Reading the interface of a minibinder for a TIGR04076 family protein

The target is a TIGR04076 family protein from the TACK group of archaea, and the sequence shown may be one domain of it.

Target sequence: MSLSRGYLVEVVVKEVRGFCSIGYKPGDRFIIEKYYIRSNQEKPICLHALSSMLTLITPFLKGVSARDLGIGSEDNVGYVQCPDPGKPYTCGGTVVFELKRTNLK

The site combines a helical surface, including target L54, T55, T58, P59 and K62, with loops carrying Y35, Y36, I37 and V64. The binder has 65 residues and meets this site with two helices.

Starting binder: MSEKMLKAYKETAVEAAQFAEYNRKRLKRKLKSGKSSKKELDDVRMRIIVASLFAADSLIQVLNA

In silico complex, binder last:
């Protein structure tokens, strides 16, 4: 469909391994659109996680597929994780995010 | 880096800077009116910050291309 006026990216917590100090749970999400972030949840957005995905979000919002970015096997669904590798390397945990791109019609 | 990726970063460097400026003006108006809650002001501040991060990241990517 060539009628898209833009994209949004929904960043969805897919998996939490170990401890997340922010308290993320699977299904928690925020949306990135036109260089801003919005959420209907009161949990803070993890700046470490944001920084790990920031450079990938730009081409993703501009139509580069998740497959071509190397973050997934599909065009519109990718995966990134927060920088914390979890145990045994840290006392924390790892959050895996699913990045879902959809068209704004 | 692909040509499509480079184009994305070049466009974002400009567009994100413009979005940050739009929100900077919006913040100025809200501060002048004095009617905005702390949450509303912090939301606009966050919009400026996030747009500035995208702009800076994109410029770095272009310079390293």
């Amino acid at each position: 469909m060539s009628l898209s006026r833009g994209y949004l990216v929904e960043v969805v917590v897919k998996e939490v391994r170990g401890f997340c100090s922010i308290g993320y749970k699977p299904g928690d999400r925020f949306i990135i659109e036109k260089y801003y972030i919005r959420s209907n949840q009161e949990k803070p957005i993890c700046l470490h996680a944001l920084s790990s995905m920031l450079t990938l979000i730009t081409p993703f919002l501009k139509g580069v597929s998740a497959r071509d970015l190397g973050i997934g096997s599909e065009d519109n669904v990718g995966y990134v994780q927060c920088p914390d590798p979890g145990k045994p390397y840290t006392c924390g945990g790892t959050v895996v995010f699913e990045l879902k791109r959809t068209n704004l019609k | 880096m692909s040509e499509k990726m480079l184009k994305a970063y070049k466009e974002t460097a400009v567009e994100a800077a413009q979005f940050a400026e739009y929100n900077r003006k919006r913040l100025k108006r809200k501060l002048k009116s004095g009617k905005s809650s702390k949450k509303e002001l912090d939301d606009v501040r966050m919009r400026i910050i996030v747009a500035s991060l995208f702009a800076a990241d994109s410029l770095i990517q272009v310079l390293n291309a």

All structures and binding effects here are computed, and none is measured. Mutations are always in the binder, and each variant is made from and compared with the baseline, the best design so far.

What happens when the starting design takes Y9L and L53G?

Prediction: The pair is predicted to weaken binding greatly, and the variant cannot be placed reliably on the target. Binder Y9, in the first helix, hydrogen-bonds to target T55 and rests against T58 and P59. Leucine lacks its hydroxyl and ring. Binder L53, in the second helix, only grazes target L54, but glycine could destabilize that helix, so either mutation may be responsible.

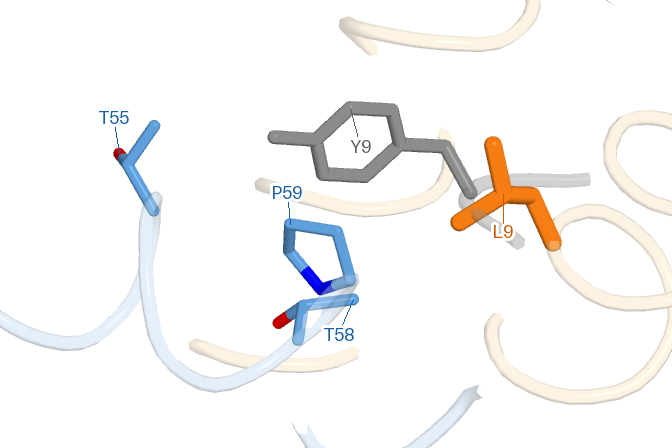
Y9L beside target T55, T58 and P59, with the old side chain gray, the new one orange and target residues blue. Each close-up shows one of several predicted models, with close polar atoms joined by dashes; some don't hold up in repeat predictions, and the text doesn't count them.

How do E11Q and R47Q affect the interface?

Prediction: Together they are expected to weaken binding. Binder Q47 stays against target Y36 and adds a hydrogen bond to the I37 backbone. However, neutral Q11 gives up the salt bridge to target K62, and binder V50 and D57 lose packing on target Y36 and L54, respectively. These losses plausibly outweigh the new bond.

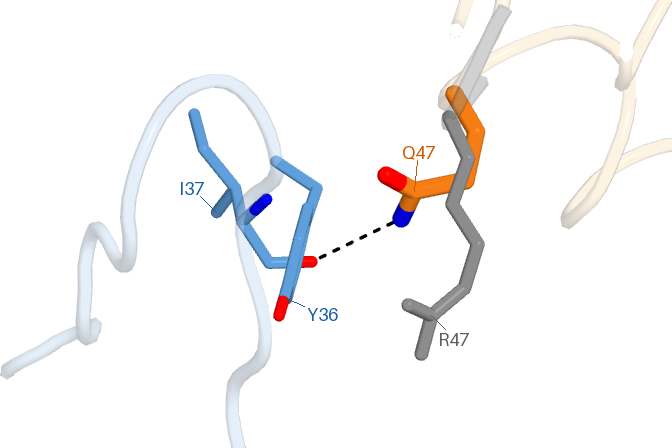
R47Q with target Y36 and I37.

What follows from A8H, A16W and F54V?

Prediction: This variant is predicted to weaken binding sharply, leaving its position uncertain. Binder A8 sits against target P59 and K62, and A16 against Y35, where larger rings may not fit. Valine also has less reach than binder F54, which touches target I32, Y35, L54 and I57.

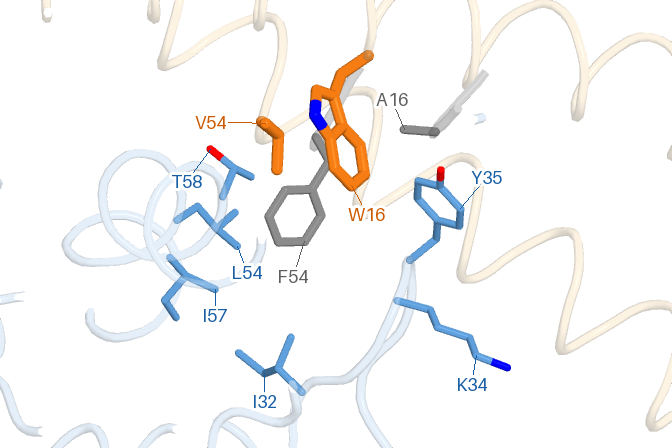
F54V and A16W with target I32, Y35, L54 and I57.

What is the effect of K4F with V50I?

Prediction: Modelled binding is essentially unchanged. Binder F4 trades lysine's hydrogen bond to the target G63 backbone for packing on G63, while still touching V64. Binder I50 meets target Y36 and I37 just as valine does. The starting design remains the baseline.

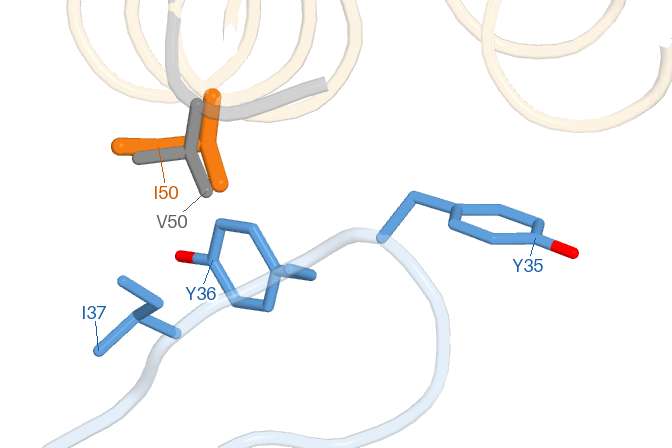
V50I with target Y35, Y36 and I37.

How does the design respond to V50F and F54M?

Prediction: The pair is predicted to strengthen binding. Binder F50 extends beyond target Y36 and I37 to I32, Y35 and L50, while M54 keeps only Y35 of its predecessor's partners. Binder D43 and M46 pick up target Y36 and I37, although Y9 and Q61 each lose a hydrogen bond to target T55. Moving the ring along the helix may cover the hydrophobic loop better. Both mutations enter the baseline.

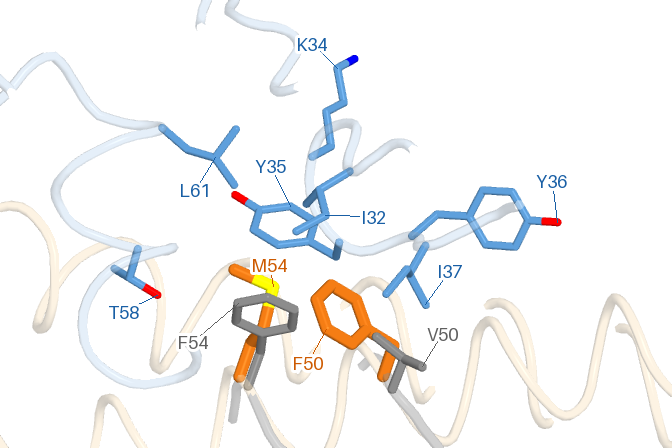
V50F and F54M with target I32, Y35, Y36 and I37.

What do R47H, L53V and S58D do to this baseline?

Prediction: They are expected to weaken binding substantially, and no dependable complex emerges. Histidine is shorter than the binder arginine lying on target Y36. Binder L53 and S58 only brush target L54 and T58, but valine and aspartate are relatively poor helix formers, and aspartate might bury a charge.

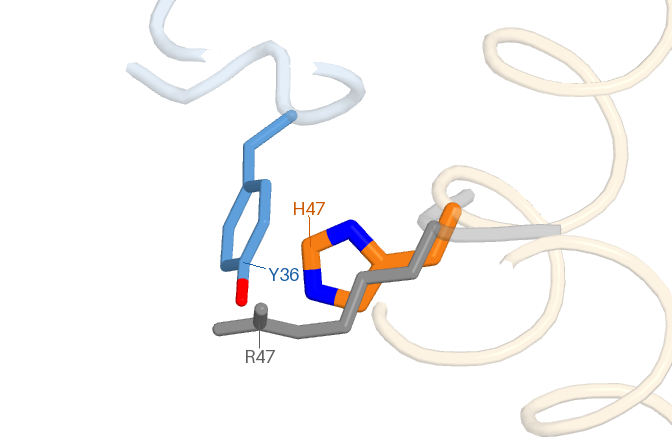
R47H with target Y36.

What comes of E15W and F19W?

Prediction: The two tryptophans are predicted to weaken binding. Both touch target Y35, as the original residues do, but binder W15 loses glutamate's hydrogen bond to Y35 and salt bridge to K62. Those losses could matter, or two bulky rings a turn apart could crowd each other.

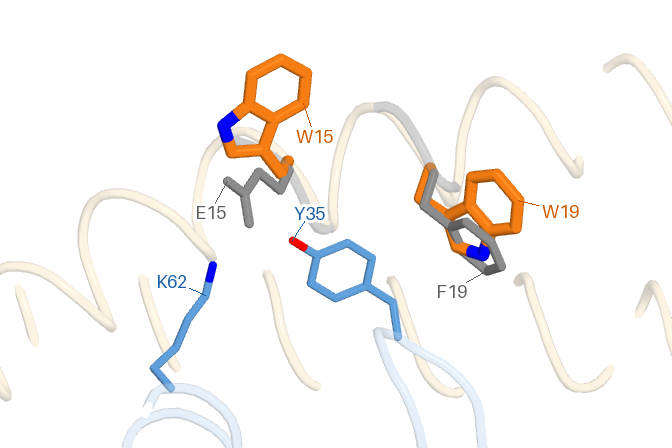
E15W and F19W with target Y35 and K62.

How does E15M fare alongside L53E?

Prediction: Computed binding weakens greatly, with no trustworthy placement. Binder M15 cannot make glutamate's polar contacts with target Y35 and K62. Binder E53 brings a charge near the hydrophobic target L54, where shedding water would be costly.

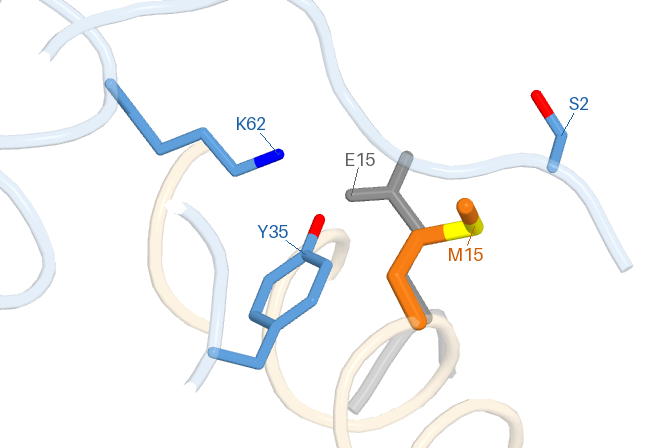
E15M with target Y35 and K62.

What results from S52T, M54F and L63A?

Prediction: Binding is predicted to stay about level. Binder positions 52 and 63 have no lasting target contact before or after. Restored F54 reaches target I37, L54 and I57 as well as Y35, but binder F50 loses target I32, and D43 and M46 lose their loop packing. The gains and losses may cancel, and the baseline stays.

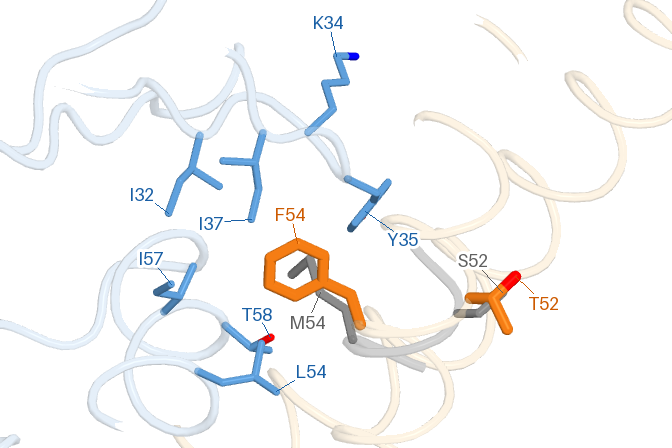
M54F and S52T with target Y35, I37, L54 and I57.

What about R47F, A51Y and S58T?

Prediction: A large weakening of binding is predicted, and the binding mode is unresolved. Binder A51 lies just beside target Y35, so tyrosine may be too large there. Replacing binder R47 at target Y36, or adding a branch to S58 near target T58, could also contribute.

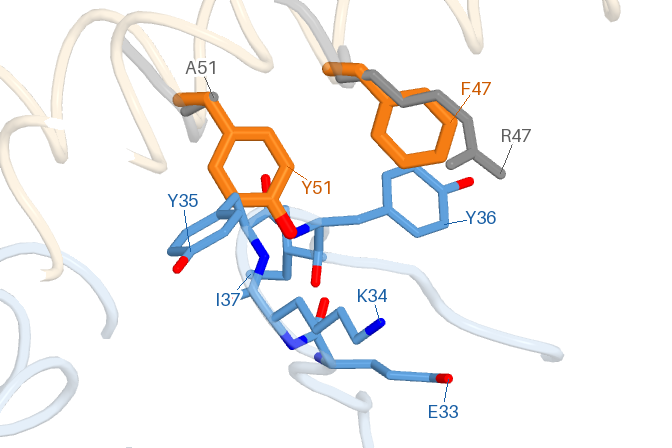
R47F and A51Y, laid onto the baseline's pose, with target Y35, Y36 and I37.

What happens with E15W, F50V and L53M?

Prediction: This combination is predicted to strengthen binding. Where leucine skims target L54, binder M53 lies across L47, L50, S51 and L54, a largely hydrophobic surface suited to its flexible chain. Binder V50 retreats to target Y36 and I37, and W15 packs on Y35 without glutamate's polar contacts.

Elsewhere, binder Y9 regains its hydrogen bond to target T55, M54 reaches target L54, M46 shifts from target I37 to I45, and D43 leaves target Y36. M53 is a plausible source of the gain, though it is not tested alone. W15 now appears in both a weaker and a stronger predicted binder, so its own effect is unclear. All three mutations enter the baseline.

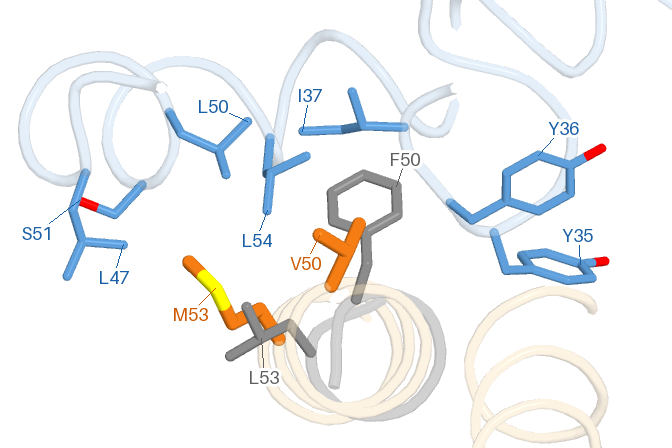
F50V and L53M with target Y36, I37, L47, L50, S51 and L54.

How do E11Q, T12V and M54E change matters?

Prediction: They are expected to weaken binding severely, with no reliable fit to the target. Binder E54 would put a charge where methionine packs on target Y35 and L54. Binder Q11 again removes the charge paired with target K62, and V12 removes a hydroxyl beside target Y35 and T58.

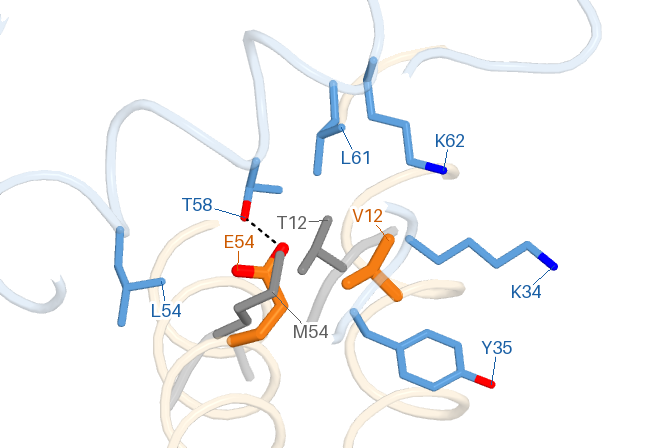
M54E and T12V with target Y35, L54, T58 and K62.

What is the outcome of Y9R with F19Y?

Prediction: The pair is predicted to weaken binding greatly. Binder R9 keeps the hydrogen bond to the target T55 backbone and the contact with P59, but loses the other T55 bond and the T58 packing. Binder Y19 still touches target Y35 and Y36. Although binder M54 gains target T58, M46 loses I45, M53 loses L47, and A51 loses its backbone hydrogen bond with Y35. Tyrosine at position 9 may help seat both helices.

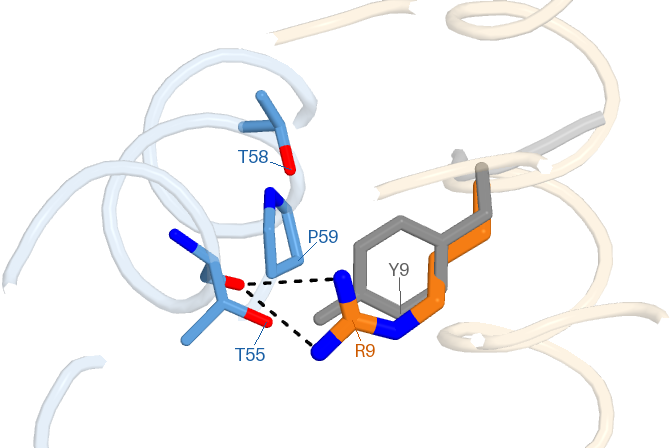
Y9R with target T55, T58 and P59.

How does the baseline take M5I, V50L and M54F?

Prediction: Modelled binding is far weaker, and the complex is poorly defined. Binder M5 packs on target V64 and L69, which branched isoleucine may reach less well. The other mutations reshape the surface facing target Y35, Y36, I37 and L54. Since F54 is tolerated earlier, the baseline's contacts do not single out a cause.

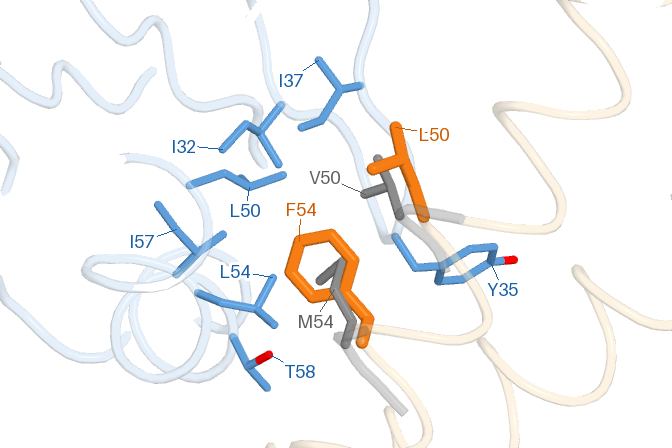
M54F and V50L with target Y35, I37, L50 and L54.

What do K4R, A8E and A51S bring?

Prediction: They are predicted to weaken binding by a wide margin, leaving no clear pose. Binder R4 keeps the positive charge near target G63 and V64. Binder E8 might pair with target K62, but must fit where alanine sits against P59. Binder S51 adds a hydroxyl where the backbone bonds to target Y35. Crowding at either former alanine is possible.

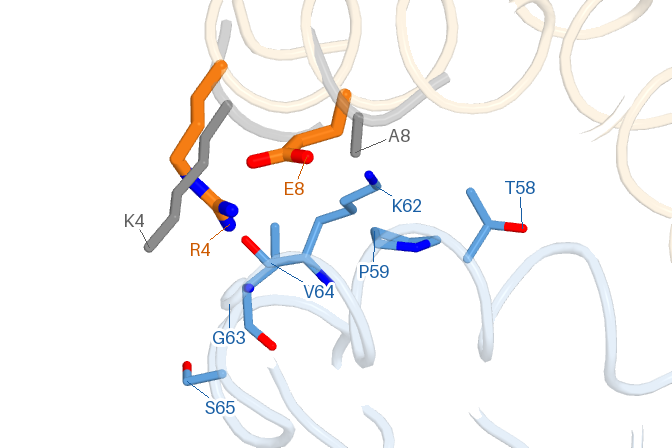
K4R and A8E, laid onto the baseline's pose, with target P59, K62, G63 and V64.

What follows from M53F and M54W?

Prediction: Expected binding weakens steeply, and the variant's placement is uncertain. The binder's methionines fit along the target helix from L47 to L54 and against Y35. Adjacent rigid rings keep the hydrophobic character but may be unable to follow that surface.

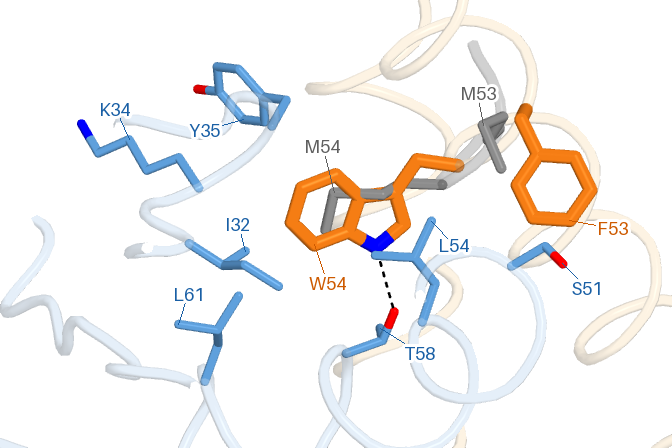
M54W and M53F with target Y35, S51, L54 and T58.

How do T12L, F19V and R47V perform?

Prediction: The set is predicted to weaken binding heavily, without a credible docked structure. Leucine may overfill the space binder T12 occupies between target Y35 and T58. The short valines probably cannot replace the packing of binder F19 and R47 on the target's Y35 and Y36 rings.

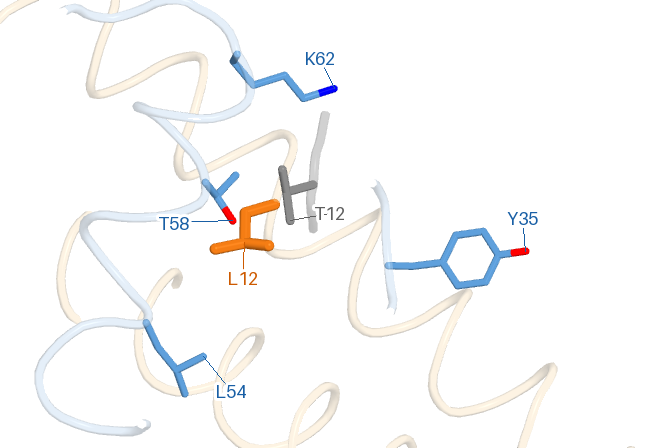
T12L with target Y35, L54, T58 and K62.

What is the effect of F19Y, K39R and D57E?

Prediction: These conservative mutations are predicted to weaken binding. Binder Y19 keeps target Y35 and Y36, and position 39 stays clear of the target. Binder E57 still touches target T55 but loses aspartate's hydrogen bond. Binder Y9 and Q61 also lose bonds to T55, while M54 gains target T58. The longer acid may disturb this polar network, though F19Y could contribute.

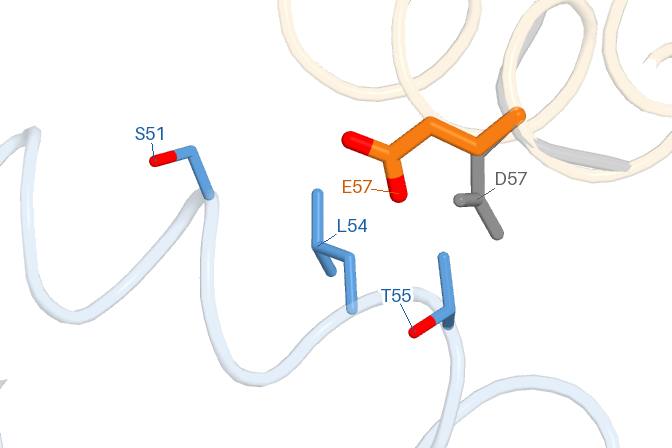
D57E with target S51, L54 and T55.

The best design overall comes from the E15W, F50V and L53M variant. With valine restored at position 50, it differs from the start by E15W, L53M and F54M. Its interface is modelled with confidence, and it is predicted to bind much more strongly than the starting design.

Final binder: MSEKMLKAYKETAVWAAQFAEYNRKRLKRKLKSGKSSKKELDDVRMRIIVASMMAADSLIQVLNA

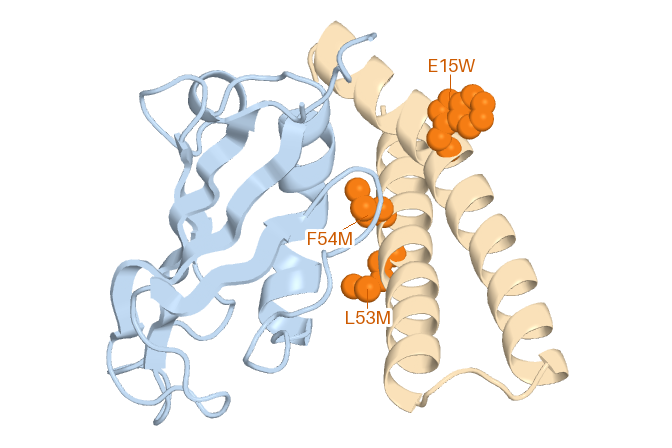
The final complex, with the target pale blue, the binder pale orange and side chains that differ from the start as orange spheres.

For this target, the predictions favor a flexible hydrophobic center, with binder M53 along the target helix and M54 between target Y35 and L54. Binder position 50 suits a hydrophobic residue against target Y36 and I37, with its best size apparently depending on its neighbors. Binder W15, F19 and R47 cover the target's loop tyrosines, and M5 covers target V64 and L69.

The favored polar contacts are hydrogen bonds from binder Y9, D57 and Q61 to target T55, and a salt bridge from binder E11 to target K62. Small side chains remain at binder positions 8, 12, 16 and 51, close against the target. The predictions argue against enlarging these, replacing Y9, putting an acid at 53 or 54, or placing bulky rings at both. Because every variant combines mutations, these preferences are inferences about a pattern and leave individual effects uncertain.